Recognition of a Bacteroidota outer membrane barrel protein by a helical minibinder

The strands of a membrane barrel pose an awkward problem for a binding partner. Aromatic and aliphatic side chains lie among glycines that leave the backbone exposed, while the adjoining loops offer polar and charged groups. A helical binder must fit this uneven surface with a fairly rigid frame. The target here was an outer membrane protein beta-barrel domain-containing protein from Bacteroidota, and its partner was an 89-residue minibinder. All structures and binding outcomes were estimated by computation, and none was measured.

Target sequence: MKTKALLIVALSTTVFALGAKAQDKTTFGVRAGVNFTNLNGKIGGTDIDTKIKTGFNVGVNAEIPIAPDFYVQPGVLFTTKGAKEKQGDAKINVSYVEVPINLLYKPTLGNGKLLLGFGPYIGFGIGGKIKGGGADVDIKFKNDLSTQEALDQSNGKVFYQKGLDFGGNLLAGYELSSKISVQLNAQLGMSNLYPKVGGNKPDNTKMKNTGFGVSVGYRF

Starting binder sequence: GELMRKENMFQMKMQEFGMLLMAQAKEMNPIRDKIAANEAEGTKKAKKEIKKLEKQQAALREKYKPYPLAVVIQIMILYLQIMIILHNQ

Co-folded model of the target and the binder:
């Protein structure tokens, strides 16, 4: 049921896109930007108390026309997420390979084009560290922790999270006639990043990514 | 609950969006067909007709431009509201 809205978007878009003929051709682009991420939720019933971390993203995308001014925009990007400790210098930095799939509305506005889009993303964690709080702590990806692994985490030896991050995107921006664009993005994660322990979800515990960003792109 | 209601509203707006695209296509497709026929003919007169038809396409796009924008914005607002609910679960 939680994924019903995302599935409805994909199915409905496919059905209605078949009724309109696109005039544009598939194009490809590159995009790089900065992002501002955080972690939301609770651990053991206590709110996660973190602040925004600055990171970056870089990637490529296609714009596949499905109707006049409408595209499906799949992409692949490298992005960093995580958060900073509220007090102190420690930060959680997690790197992902991310695949967003957006419905994109791109009408002519002035001498360029408005960009409005939304859709799901799925991200695959590829590495991470907690830095700035003394010795570096590695972030490892596991879905379920043994009792010993949970103790190692509680002792600060290693930090575990799930490797899969999925959620939703929104974007707005403007593409100049030169094919250079500026874009704002927002993401809300829907997957709980906090691992199970002994096959059980810890009580009152969830941890989810959030973020927003600004990027510059070029369309070939 | 509230999630179900927002999901239903989103689906209704997506259906409205699809009907808007189909209405635009109903007016646009005959013009595209005429352009394709003239391109196949390839005469000097046919090339002049293509320019006239392309001007009609541009005018039709301008006519419909505000309607897709309003519907897209409404869909994005509903999408954001659903995202917030799912994020907080």
């Amino acid at each position: 049921m939680k994924t019903k809205a995302l599935l409805i978007v994909a199915l409905s878009t496919t059905v209605f896109a078949l009724g309109a003929k696109a005039q544009d051709k598939t194009t490809f682009g590159v995009r790089a930007g900065v992002n501002f991420t955080n972690l939301n939720g609770k651990i053991g019933g206590t709110d996660i108390d973190t602040k925004i971390k600055t990171g970056f993203n870089v990637g490529v995308n296609a714009e596949i026309p499905i109707a006049p001014d409408f595209y499906v925009q799949p992409g692949v990007l490298f992005t960093t997420k995580g958060a900073k400790e509220k007090q102190g210098d420690a930060k959680i930095n997690v790197s992902y390979v991310e695949v967003p799939i957006n419905l994109l509305y791109k009408p002519t506005l002035g001498n360029g084009k408005l960009l409005l889009g939304f859709g799901p993303y799925i991200g695959f964690g590829i590495g991470g560290k907690i830095k700035g709080g003394g010795a570096d702590v590695d972030i490892k990806f596991k879905n379920d922790l043994s009792t010993q692994e949970a103790l190692d985490q509680s002792n600060g030896k290693v930090f575990y999270q799930k490797g899969l991050d999925f959620g939703g995107n929104l974007l707005a921006g403007y593409e100049l006639s030169s094919k250079i664009s500026v874009q704002l993005n927002a993401q809300l994660g829907m997957s709980n990043l906090y691992p199970k322990v002994g096959g059980n979800k810890p009580d009152n515990t969830k941890m989810k990514n959030t973020g927003f960003g600004v990027s510059v792109g070029y369309r070939f | 609950g509230e999630l179900m209601r927002k999901e239903n509203m989103f689906q209704m707006k997506m259906q409205e969006f699809g009907m808007l695209l189909m209405a635009q296509a109903k007016e646009m497709n005959p013009i595209r067909d005429k352009i394709a026929a003239n391109e196949a003919e390839g005469t000097k007169k046919a090339k002049k007709e293509i320019k006239k038809l392309e001007k009609q396409q541009a005018a039709l796009r301008e006519k419909y431009k505000p309607y897709p924008l309003a519907v897209v914005i409404q869909i994005m607002i509903l999408y954001l509201q659903i995202m917030i609910i799912l994020h907080n679960q």

In the starting model, the binder's second helix ran from target F70 and Y105 across F118 and L170 toward K206 and K208. Its first helix also met target F70 and F118, along with the target's amino-terminal segment. Each round made one or more replacements in the parent, the best binder design up to that point.

The first round combined F17L, Q57L and H87S, and predicted affinity was higher than that of the starting design. Binder L17 kept target F70 but lost L103, and position 57 still only grazed target Q23. Serine at 87 gave up the histidine's hydrogen bond to target N40 and its packing on L188 and K208, retaining bonds to G189 and K208. These losses did not explain the gain, and no single replacement could be credited. All three were carried forward.

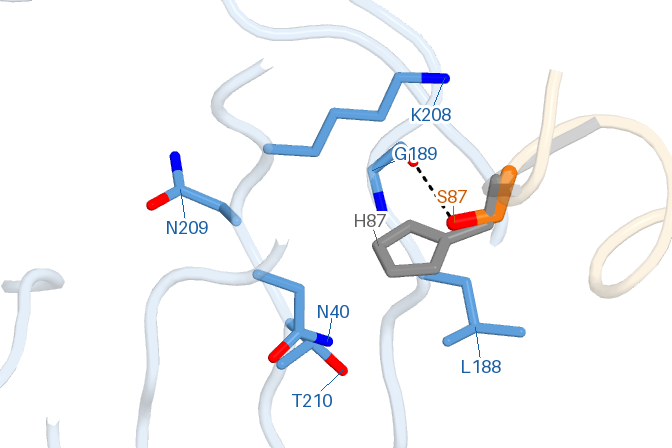
H87S near target N40, L188, G189 and K208, with the old side chain in gray, the new one in orange and target residues in blue. Here and below, any dashes link polar atoms that lie close in one sampled model; the discussion ignores those that don't recur across predictions.

The second round introduced P68F, which was expected to bind far more tightly than the parent. Both residues lay against target F70 and Y105, but new contacts appeared elsewhere: binder M28 met target P68, binder K65 met target P107, and binder R32 bonded to the backbone of target K21. Proline lacks an amide hydrogen and constrains the backbone, so its removal may have let the second helix settle better, although the larger ring was another possible cause. This variant became the parent.

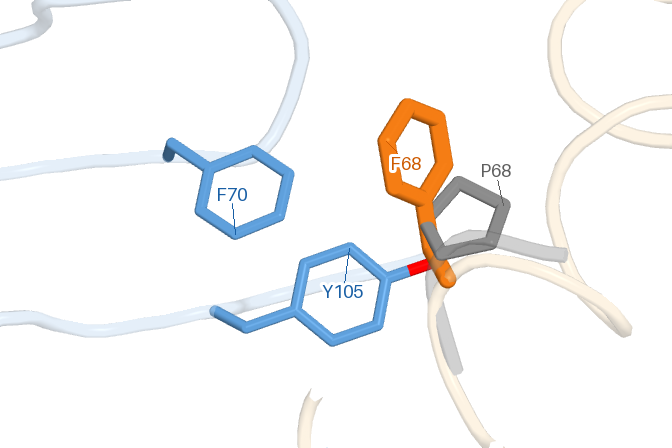
Binder P68F beside target F70 and Y105.

G18I, in the third round, presumably left binding on par with the parent. The glycine in the first helix had no stable contact, whereas isoleucine reached target V15 and F16. Extra nonpolar contact with this segment brought no evident benefit, and it was not kept.

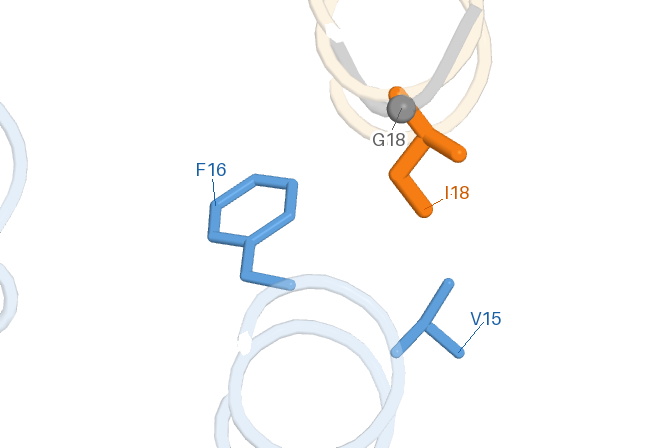
G18I beside target V15 and F16.

Together, A25L, I73R and Y79F left predicted binding essentially unchanged. Position 25 moved from grazing target G19 and A20 to resting on target P68, and arginine at 73 lost a marginal contact with target L116. Phenylalanine at 79 kept the ring's packing but could not bond to the backbone of target G119. Gains and losses might have cancelled, and the parent was retained.

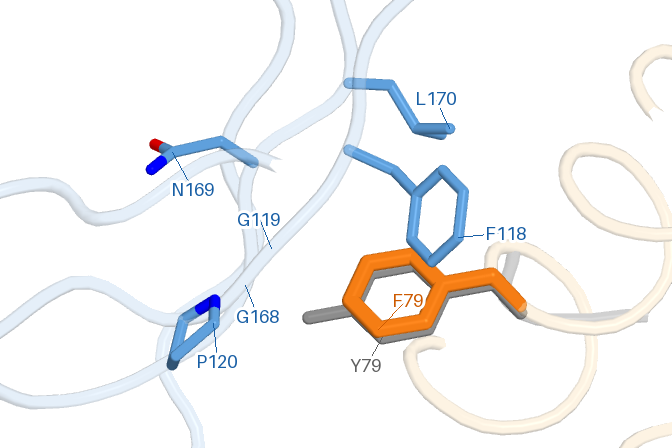
Y79F among target F118, G119, G168 and L170.

The fifth round tested Y79F alone, and computed affinity was similar to the parent's. The ring still covered target F118, G119, G168 and L170, where the glycines leave room for a flat side chain to approach the strands. The lost hydroxyl and its hydrogen bond therefore appeared dispensable, though tyrosine stayed in the parent.

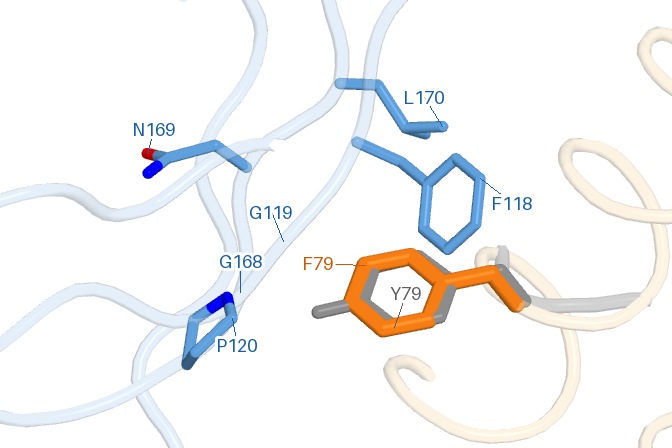
Y79F with target F118 to P120 and G168 to L170.

A variant bearing M22I, R32Y and A37K was expected to bind about as tightly as the parent. Binder positions 22 and 37 made no lasting contact before or after. Tyrosine at 32 lay against target K21 and A22, giving up the arginine's bond to the K21 backbone and its contact with Q23, while binder A25 gained target L18. The set was not adopted.

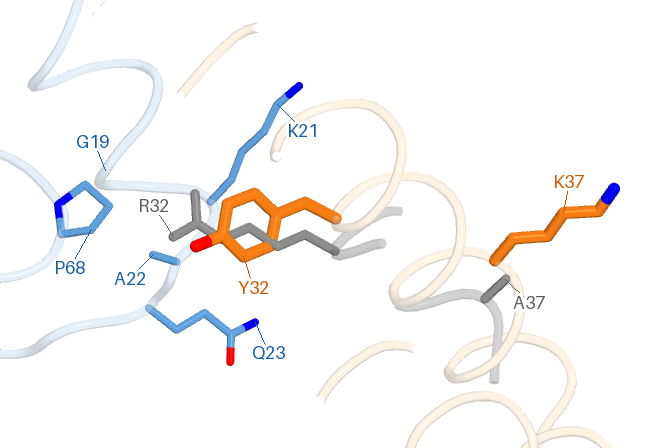
R32Y and A37K with target K21, A22 and Q23.

In the seventh round, F68N gave a binder predicted to be on par with the parent. Asparagine still contacted target F70 and Y105, while binder L21 gained target A67 and binder R32 bonded to target Q23. Since a small polar residue served about as well as phenylalanine, the earlier gain probably owed more to losing proline than to adding an aromatic ring. The parent kept F68.

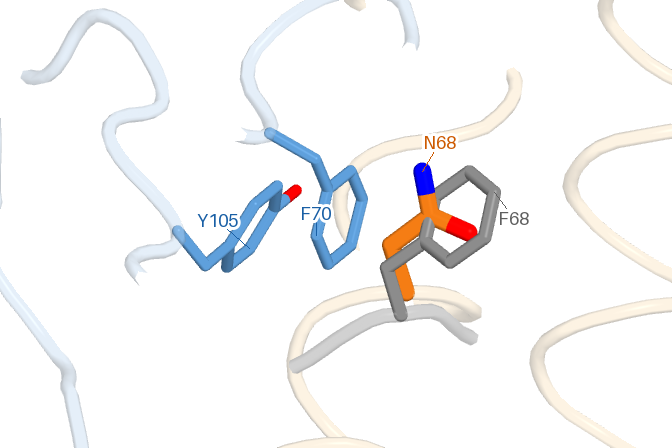
F68N beside target F70 and Y105.

Q24L made no appreciable difference to modelled binding. Leucine settled against target P68, which glutamine had only brushed, and binder L21 again reached target A67. Closer nonpolar contact at this loop apparently added little, and the replacement was set aside.

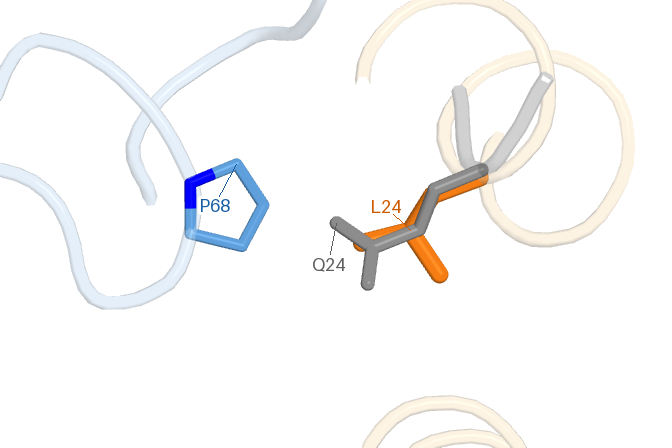
Q24L beside target P68.

The ninth round combined R32Q, F68V and L69F, with predicted affinity similar to the parent's. Glutamine at 32 kept only target Q23, and valine at 68 maintained contact with target F70 and Y105. Phenylalanine at 69 extended beyond target Y105 to L114 and L116. Wider coverage of these leucines yielded no net advantage in this combination, so the parent stood.

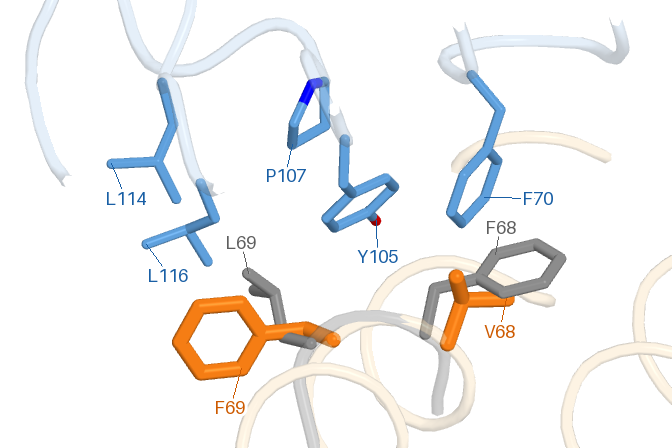
L69F and F68V with target F70, Y105, L114 and L116.

The V72G variant was expected to hold the target about as tightly as the parent. Removing the side chain erased its contacts with target F70, Y105 and L116, and binder M76 lost target F118. The contacts did not account for this tolerance, which was surprising because glycine also tends to destabilize helices. Valine was retained.

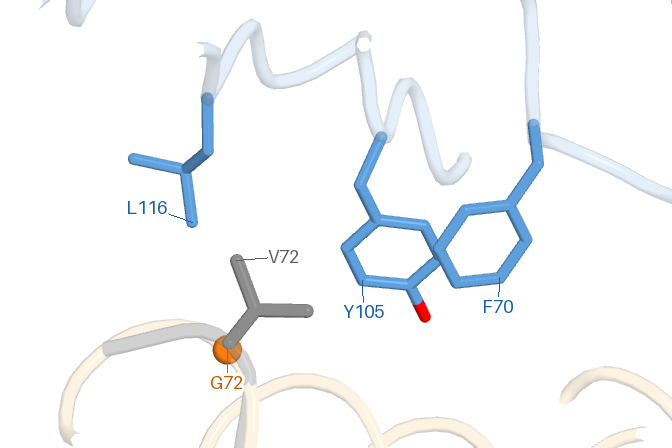
V72G beside target F70, Y105 and L116.

F68L, V72P and Q89D together made the binder far inferior to the parent in predicted binding. Leucine at 68 only skimmed target F70 and Y105, proline at 72 kept that pair but lost target L116, and binder K65 lost target P107. Aspartate at 89 preserved the backbone-mediated bonds to target K206 and K208, and the first helix gained some contacts. Because glycine had been tolerated at 72, distortion of the helix by proline was a likelier cause than loss of the valine, although that replacement was not isolated. The variant was discarded.

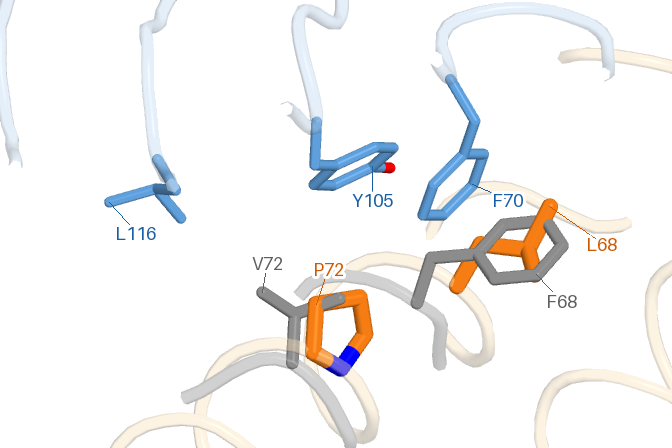
V72P and F68L with target F70, Y105 and L116.

In the twelfth round, Q11A left computed binding much as it was. The parent's glutamine had no persistent partner, and alanine made only glancing contact with target I8. Little seemed to depend on this side chain, and the parent was unchanged.

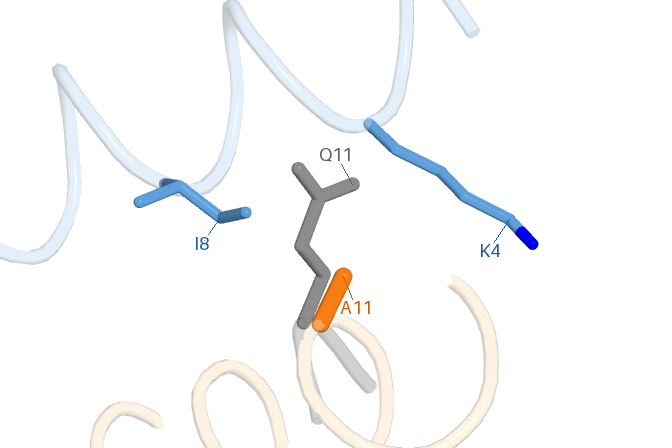
Q11A with target K4 and I8.

With R32Y, L57Q and S87Q, predicted affinity remained close to the parent's. Glutamine at 57 bonded to target Q23, and glutamine at 87 added bonds to target N40 and the N209 backbone. Tyrosine at 32 lost the bond to the target K21 backbone, which binder N29 took up. The richer polar network may have merely repaid the cost of taking these groups out of water, and it was not carried forward.

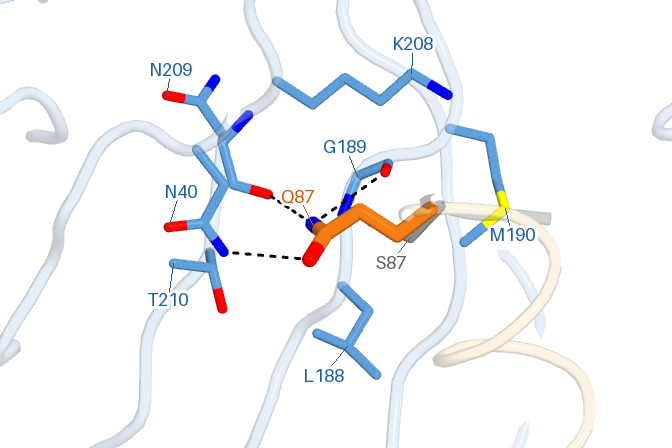
S87Q among target N40, G189, K208 and N209.

The fourteenth round joined A25L, R61Y and Y79F in a variant expected to bind about as well as the parent. Tyrosine at 61 exchanged a salt bridge with target D69 for hydrogen bonds to D69 and the T108 backbone. Binder L25 gained target P68 as binder M28 lost it, and binder F79 again lacked the bond to target G119. The salt bridge thus seemed replaceable in this setting, but the parent was kept.

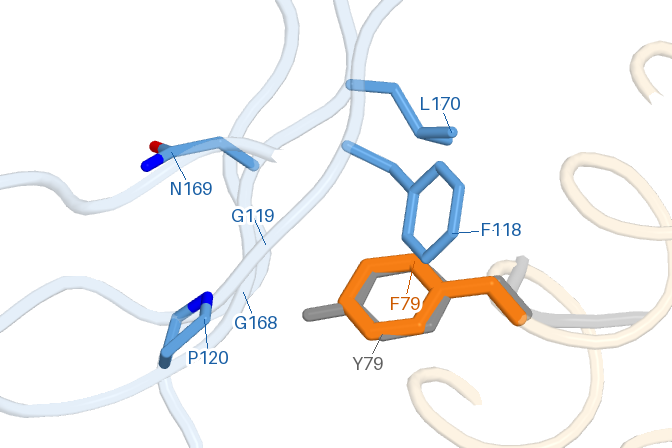
Y79F beside target F118, G119, G168 and L170.

M4W, R32L and M83Q presumably left the binder a match for the parent. Position 4 remained off the interface, and leucine at 32 retained only a slight touch on target Q23. Glutamine at 83 held target G168 and L188 but lost M190, perhaps because its methylene groups could partly stand in for methionine. None was adopted.

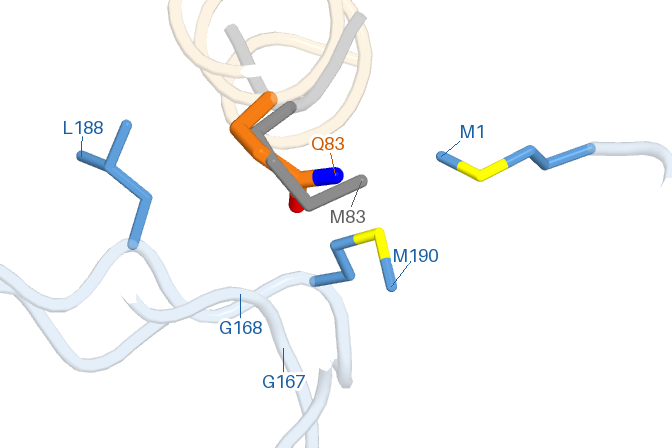
M83Q with target G168, L188 and M190.

M14L had no clear effect on predicted binding. Faint contacts with target L103 and F118 gave way to equally faint ones with target V9 and T13. Neither side chain was firmly engaged, and methionine stayed.

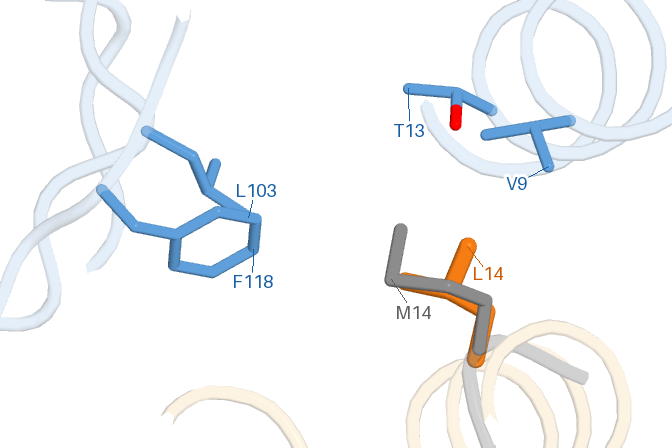
M14L with target V9, T13, L103 and F118.

The seventeenth round combined F10D, A25Y and N88E, and predicted affinity was far lower than the parent's. The variant could not be placed reliably on the target, so its contacts were unknown. In the parent, binder F10 rested on target F118, binder A25 lay close to target G19 and A20, and the backbone of binder N88 bonded to target K206. A carboxylate would suit the aromatic surface poorly, and tyrosine might have crowded a position that had accepted leucine, but the responsibility could not be divided among the three. The variant was rejected.

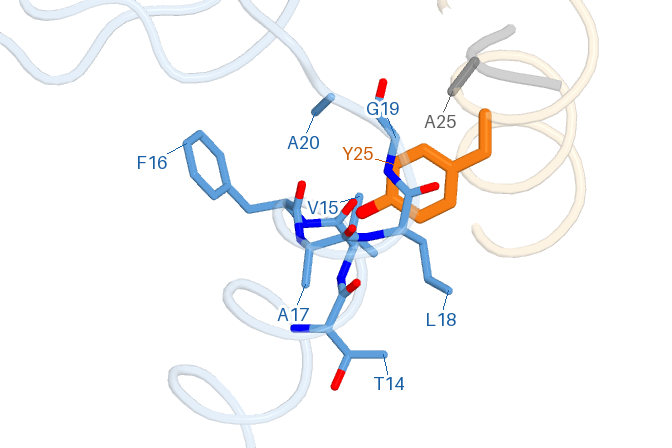
A25Y, with the variant laid onto the parent's pose, near target T14 to A20.

The M22K variant was expected to bind about as tightly as the parent. Like methionine and isoleucine before it, lysine formed no stable contact with the target, which probably explained why a charge was tolerated. It was not retained.

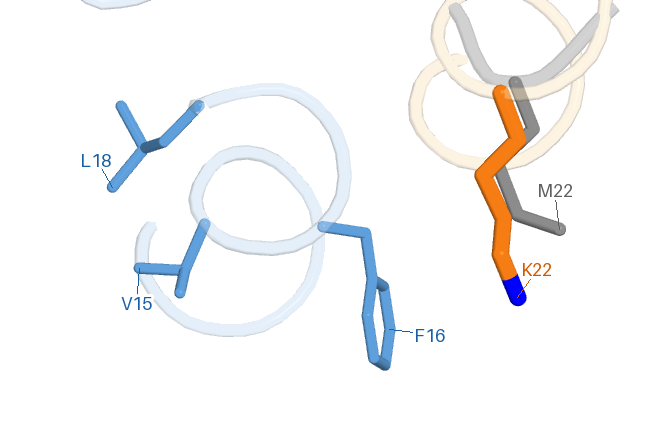
M22K with target V15, F16 and L18.

The best design overall was the product of the second round. It carried F17L, Q57L, P68F and H87S, had a confidently modelled interface, and was predicted to bind far better than the starting design.

Final binder sequence: GELMRKENMFQMKMQELGMLLMAQAKEMNPIRDKIAANEAEGTKKAKKEIKKLEKQLAALREKYKPYFLAVVIQIMILYLQIMIILSNQ

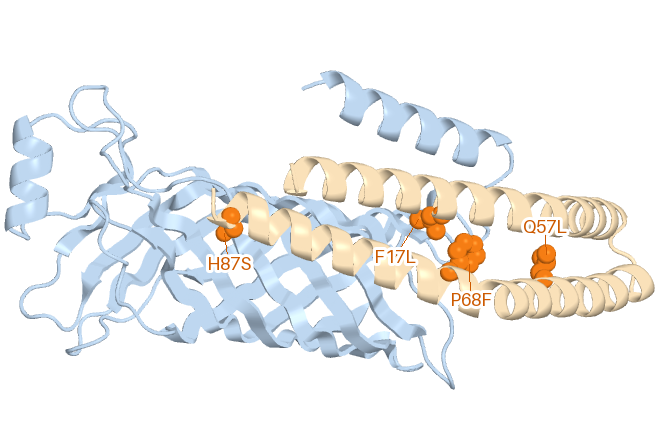
The whole final complex, with the target in pale blue, the binder in pale orange and side chains that differ from the start as orange spheres.

The predictions favored a largely nonpolar second helix laid across the target's strands. Binder F68, L69 and V72 gathered around target Y105, while binder I75, M76, Y79, L80, M83 and L86 covered the surface from target F118 through L170 to M190. Binder F10, L17 and L21 added nonpolar support from the first helix at target F118 and F70, though several of these residues were never varied. Position 79 was served by either tyrosine or phenylalanine, and position 68 by aromatic, small polar or branched side chains. At the margins, binder R32, R61 and K65 met the target's loops, and binder residues 86 to 89 bonded to target K206 and K208 through their backbone. Further hydrogen bonds or nonpolar contacts at the periphery brought no predicted gain. The models argued against proline at binder position 68 and, less certainly because the replacements came in groups, against proline at 72 and an acidic residue in place of F10 alongside a bulky ring at 25 and glutamate at 88.